Substitutions in a nanobody against a salmon louse isochorismatase domain protein

The target was mitochondrial isochorismatase domain-containing protein 2 from the salmon louse, Lepeophtheirus salmonis, or possibly one domain of it.

Target sequence: MSSLTRVSRIYPKNVLLLLCDMQEKFRPTISYFPQVIANTKKLMEVASILKIPMVATEQYPKGLGPTVEELDLHKFEIKPQEKTQFSMLTQDIVKSVEKKESLILCGIEAHACILHTVFDLVEMQKEVFIPVDCVSSRSLVERKLAFKRLESFPNVHLTTVETLVLEFLKSSAHPDFKACQRFISLPSEDSDIINIL

The site was a patch of helices and neighbouring loops, mixing acidic and polar side chains with hydrophobic ones. The binder was a nanobody, numbered here straight along its chain.

Starting nanobody: QVQLQESGGGLVQAGGSLRLSCAASGNTDSLNAMGWYRQAPGKEREFVAAIFLSGRTIYADSVKGRFTISRDNAKNTVYLQMNSLKPEDTAVYYCASLSGEYWGQGTQVTVSS

At the outset, the binder's CDR1 lay against target E123 and Q125, CDR2 reached L89, Q91, D120 and E123, and CDR3 touched M124 and Q125. Framework residues met target Q91, V94, K95 and E98. All structures and binding outcomes here were computed, and none was measured. Each mutant was made from, and compared with, the best design so far, which I call the incumbent. Substitutions always refer to the binder.

1. In this model, F52M, S54N and R56S appeared to leave the binder far worse at binding the target. No reliable pose emerged. In CDR2, F52 had rested against target D120 and E123, while R56 had salt-bridged D120 and hydrogen-bonded to the L89 backbone. Serine has neither arginine's reach nor its charge, and methionine lacks the flat ring, so either could have hurt. S54 had only grazed E123.

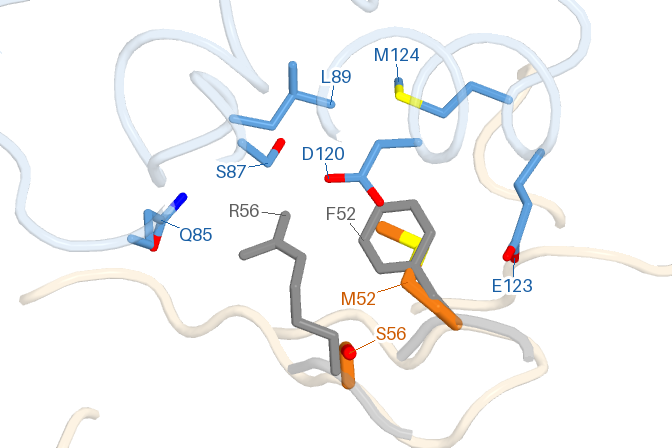
F52M and R56S overlaid on the incumbent's pose near target L89, D120 and E123, with old side chains gray, new ones orange and target residues blue. Here and below, any dashes link polar atoms that lie close in one sampled model; the text follows the consensus of the predictions, so the two can differ.

2. My read on S30R, L31T and I58V: probably a gain in affinity. In CDR1, S30's backbone had hydrogen-bonded to target Q125; the longer R30 both bonded to and lay against it. Position 31 made no steady contact either way. The smaller V58 in CDR2 traded target L89 for V94 and kept Q91. Binder F52 gained M124 and R56 gained a hydrogen bond to Q85, though L53 and D61 lost some packing. CDR2 may have seated better, but the credit was shared. This became the incumbent.

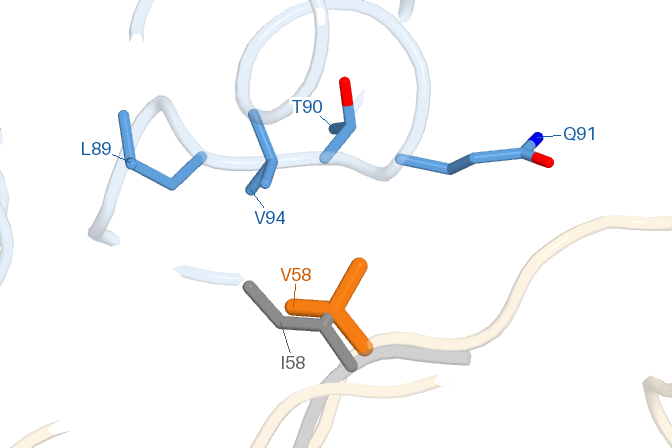
I58V beside target L89, T90, Q91 and V94.

3. Next to the incumbent, the R30Q, F52Y and R56L mutant was predicted to bind far worse. It could not be placed confidently. Leucine cannot reproduce R56's polar bonds to target Q85, L89 and D120, which makes it an obvious suspect. Tyrosine also added a hydroxyl to a ring packed against D120, E123 and M124, and glutamine shortened the side chain touching Q125.

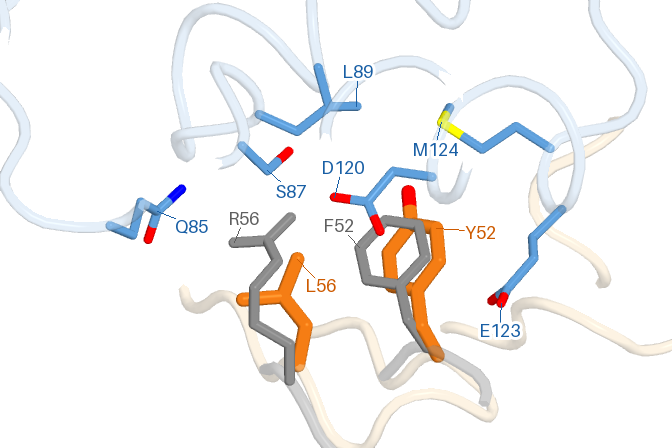
R56L and F52Y overlaid on the incumbent's pose near target Q85, L89, D120, E123 and M124.

4. F52K with Y59S appeared, in the model, to leave a much weaker binder. The pose became uncertain. Lysine might seem a good partner for target D120 and E123, but F52 had been packing against them and M124, so I suspect ring shape mattered more than charge. Y59, also in CDR2, had only brushed target Q91.

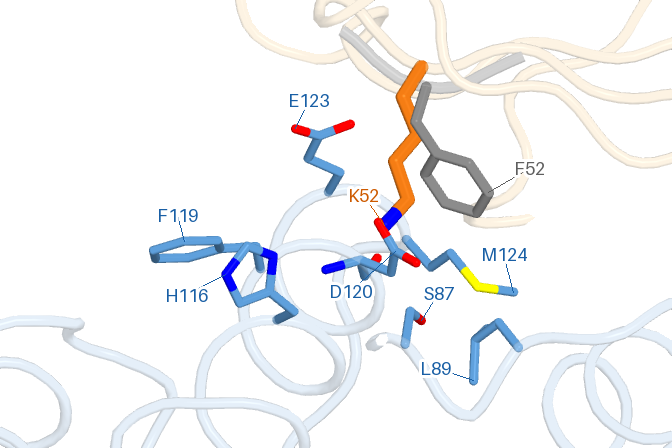
F52K overlaid on the incumbent's pose near target D120, E123 and M124.

5. My read on Y59W and L98I: probably a large loss in affinity. There was no dependable pose to inspect. L98 in CDR3 had made a hydrophobic contact with target M124. Isoleucine is just as greasy but branches nearer the backbone, which may have spoiled the fit. The bulkier tryptophan at peripheral position 59 could also have contributed.

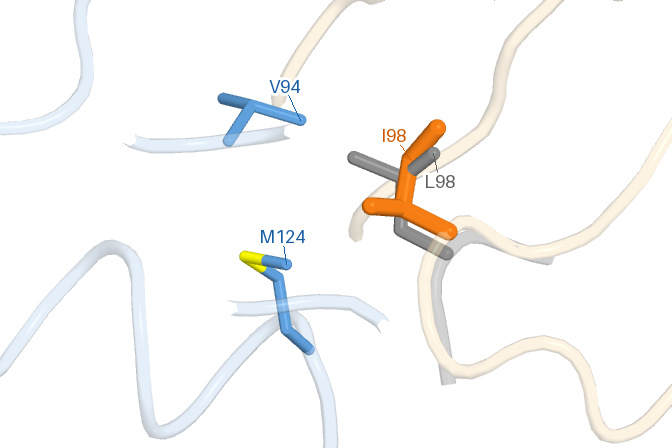
L98I near target V94 and M124.

6. Compared with the incumbent, the R30V, L53R and Y59I mutant was predicted to bind about equally well. V30 gave up arginine's hydrogen bond and packing with target Q125. R53 in CDR2 kept the bond to E123, understandably, since it came from the binder's backbone. I59 remained marginal at Q91, and binder D61 regained packing there. These positions seemed fairly forgiving, unless their effects cancelled. The incumbent stayed.

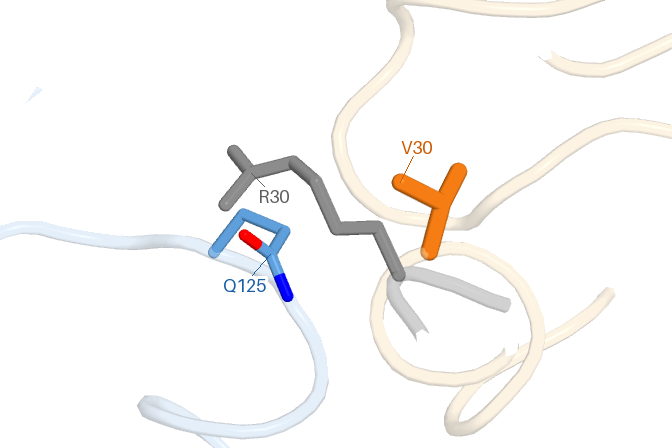
R30V beside target Q125.

7. In this model, S54D and L98I appeared to weaken binding greatly. No trustworthy pose was found. Seeing L98I in another such mutant raised my suspicion that target M124 suited leucine's shape. It was not isolated, though: aspartate at 54 put a negative charge near target E123, where repulsion was plausible.

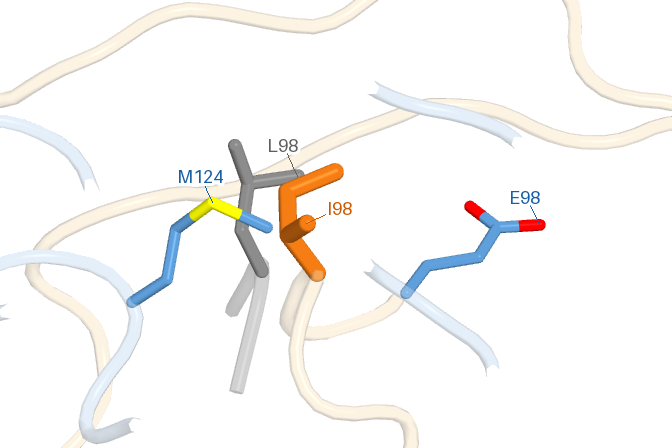
L98I near target E98 and M124.

8. My read on R56G and L98F: probably a steep drop in affinity. The placement was unreliable. Glycine removed the whole side chain that had tied CDR2 to target Q85, L89 and D120, and would make the loop floppier. Phenylalanine meanwhile brought a larger, rigid group to leucine's spot against M124.

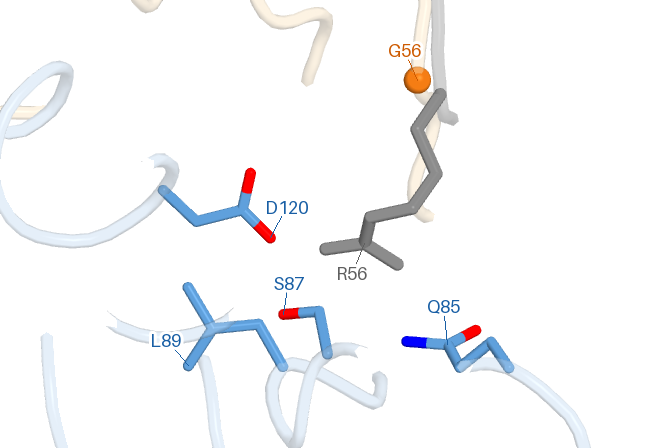
R56G near target Q85, S87, L89 and D120.

9. Next to the incumbent, the T57A and Y59T mutant was predicted to bind better. Position 57 had no steady target contact before or after, and 59 still only skimmed Q91, so direct contacts did not explain the gain. An indirect effect on CDR2, on either side of V58, was possible. Both substitutions were carried forward.

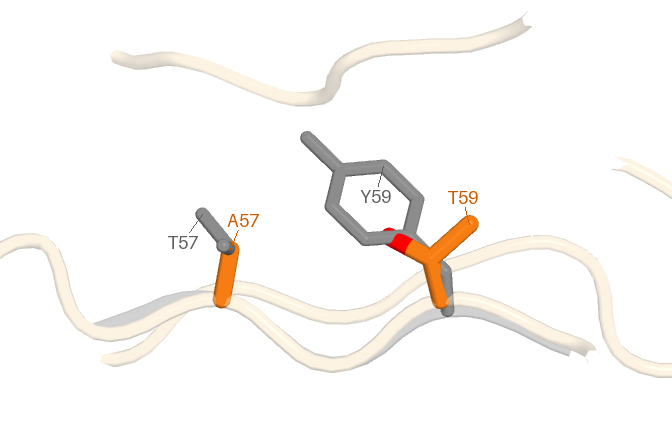
Y59T and T57A, with no target residue close enough to be drawn.

10. In this model, D29G, R30Y and N32S appeared to leave the binder worse at binding. G29 lost a faint touch on target Q125, and Y30 hardly reached it. The shorter S32 no longer packed against E123, and binder A33 lost M124. Since mutant 6 had shed R30's contacts without a net cost, I would infer that the wider loosening of CDR1 mattered.

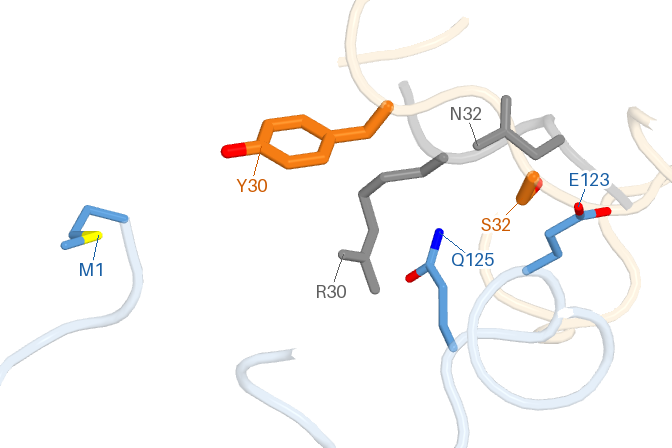
R30Y and N32S near target M1, E123 and Q125.

11. My read on N32M, L53I and R56N: probably a major loss in affinity. Here a pose survived. R56 had been hydrogen-bonding to target Q85, S87 and the L89 backbone as well as salt-bridging D120; short, neutral N56 managed only a hydrogen bond to D120. M32 lost its packing on E123, and binder R30 and D61 loosened at Q125 and Q91. New contacts from I53, T31 and A33 to E123, and from V58 to T90, did not compensate. The lost arginine network seemed the likeliest cause.

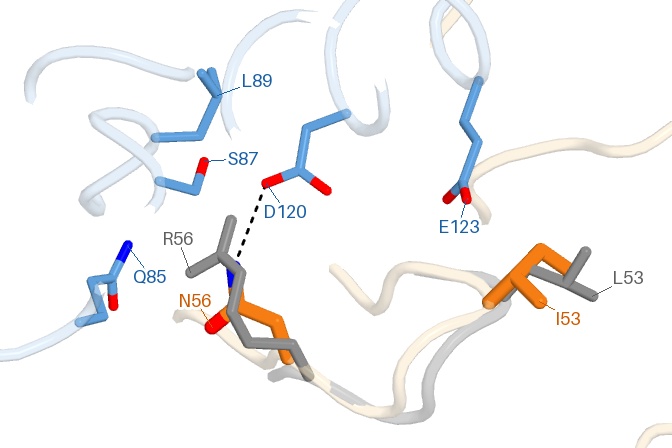
R56N and L53I near target Q85, S87, L89, D120 and E123.

12. Against the incumbent, the L53F and S99T mutant was predicted to bind worse. F53 kept the backbone bond to target E123. In CDR3, T99 touched M124 as well as Q125, and V58 picked up T90, but A33 lost M124. Threonine's extra methyl may have crowded that corner, though phenylalanine could not be cleared. Extra contacts did not guarantee a better prediction.

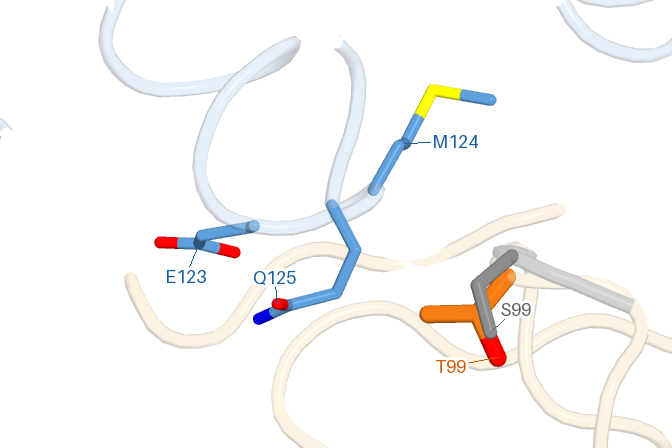
S99T beside target E123, M124 and Q125.

13. A33W with V58Q appeared to leave the modelled binder far worse at binding. No convincing pose remained. A33 in CDR1 had sat against target E123 and M124, probably with little room for an indole ring. Glutamine also put a longer, polar group where V58 had met Q91 and hydrophobic V94.

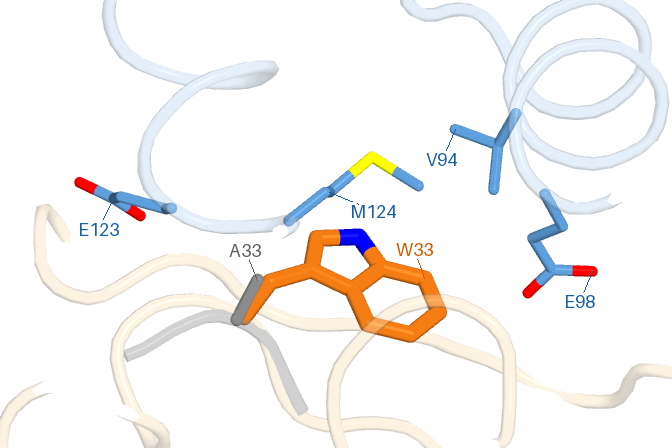
A33W overlaid on the incumbent's pose near target V94, E98, E123 and M124.

14. My read on V58Y and T59N: probably much lower affinity. The model could not settle on a pose. Isoleucine and valine had both fitted at 58, so tyrosine may have been too bulky beside target Q91 and V94. T59 had scarcely met Q91, although asparagine might have disturbed the binder's own structure.

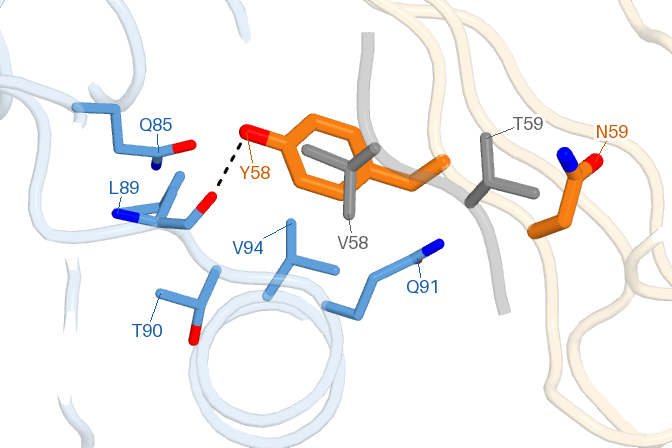
V58Y and T59N near target L89, T90, Q91 and V94.

15. Next to the incumbent, the R30L and F52R mutant was predicted to bind far worse. Its position on the target was uncertain. Leucine could not hydrogen-bond to target Q125 as R30 had, but valine had been tolerated there. I suspect F52R more: the ring had been nestled among target L89, D120, E123 and M124, and a flexible cation is a poor replacement for that packing.

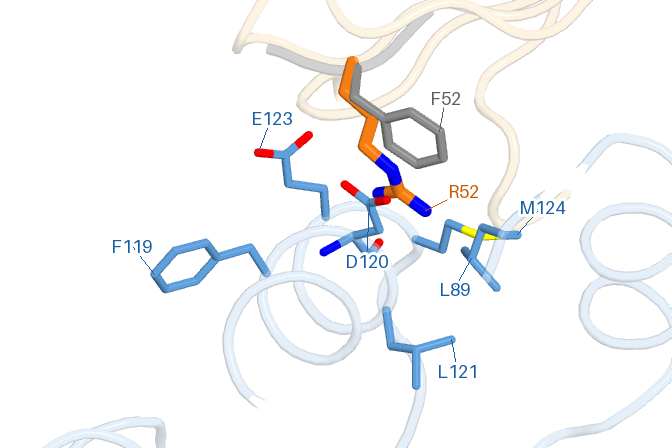
F52R overlaid on the incumbent's pose near target L89, D120, E123 and M124.

16. In this model, A33M and L53F appeared to leave the binder much worse off. Again no pose was credible. F53 had retained a pose and its backbone bond to target E123 in mutant 12, which pointed toward A33M. Like tryptophan, methionine may have been too large where alanine met E123 and M124.

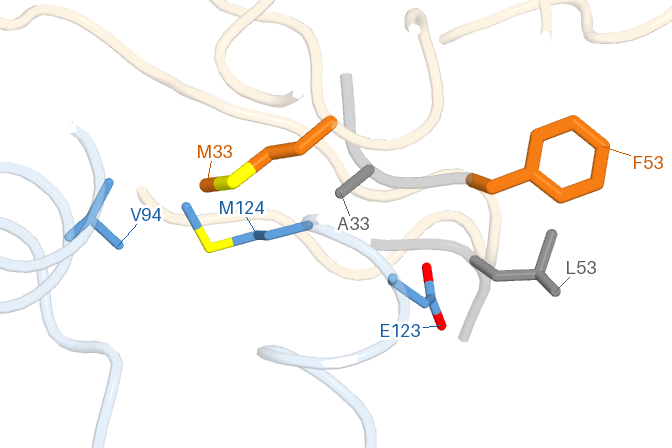
A33M and L53F near target V94, E123 and M124.

17. My read on D29L and T59Y: probably a gain in affinity. L29 had no steady target contact, and the restored Y59 barely reached Q91, but CDR1's contacts shifted. R30 let go of target Q125, while T31's backbone and N32 hydrogen-bonded to it. N32 stopped packing on E123, and A33 formed a backbone-to-backbone bond with that residue. Replacing aspartate may have reseated the loop, though the reversion at 59 came with it. This became the incumbent.

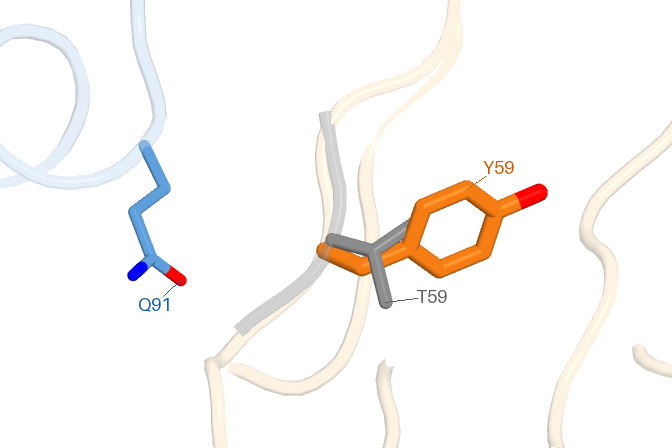
T59Y near target Q91.

18. Relative to the incumbent, the F52H and L53N mutant was predicted to bind far worse. No firm pose resulted. F52 had been lying against target V94, D120 and M124, a partly hydrophobic surface that probably suited smaller, polar histidine less. Asparagine could in principle keep L53's backbone bond to E123, but would offer less nonpolar packing.

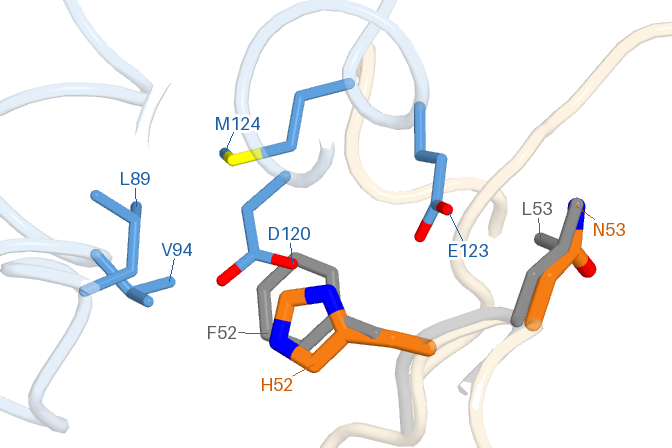
F52H and L53N overlaid on the incumbent's pose near target V94, D120, E123 and M124.

The best design overall was mutant 17, carrying D29L, S30R, L31T, T57A and I58V. It had a confidently modelled interface and was predicted to bind far better than the start.

Final nanobody: QVQLQESGGGLVQAGGSLRLSCAASGNTLRTNAMGWYRQAPGKEREFVAAIFLSGRAVYADSVKGRFTISRDNAKNTVYLQMNSLKPEDTAVYYCASLSGEYWGQGTQVTVSS

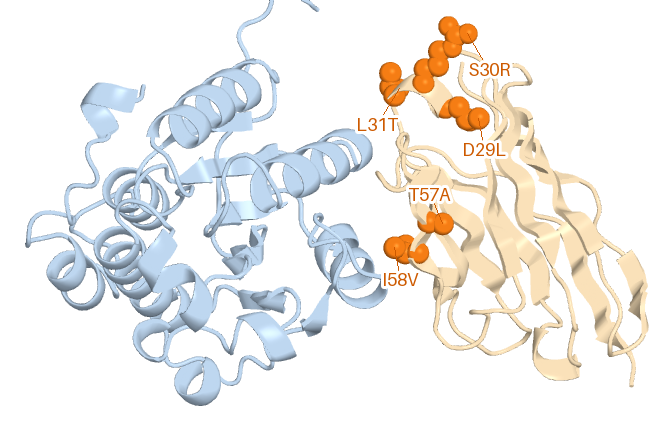
The final complex, with the target pale blue, the binder pale orange and side chains that differ from the start as orange spheres.

So what did this target want? The predictions favored a long, positive arginine at binder 56, reaching target D120, Q85, S87 and the L89 backbone, and a nonpolar phenylalanine at 52 against V94, D120 and M124. They also favored tiny alanine at 33 by E123, a compact aliphatic residue at 58 by Q91, and leucine at 98 against M124. Target E123 and Q125 took hydrogen bonds from the binder's backbone at 31, 33 and 53 and from polar N32, with small S99 alongside. Framework Y37, F47, A60 and D61 held target E98, K95 and Q91 and were never varied.

The predictions argued against replacing F52, R56 or L98, enlarging 33, or putting bulky or polar groups at 58. Positive charge at 52 brought no apparent benefit despite the nearby acids. The modelled gains came from changes around the core contacts, at 29 to 31 and 57 to 59. Since every mutant combined substitutions, each of these preferences remains an inference.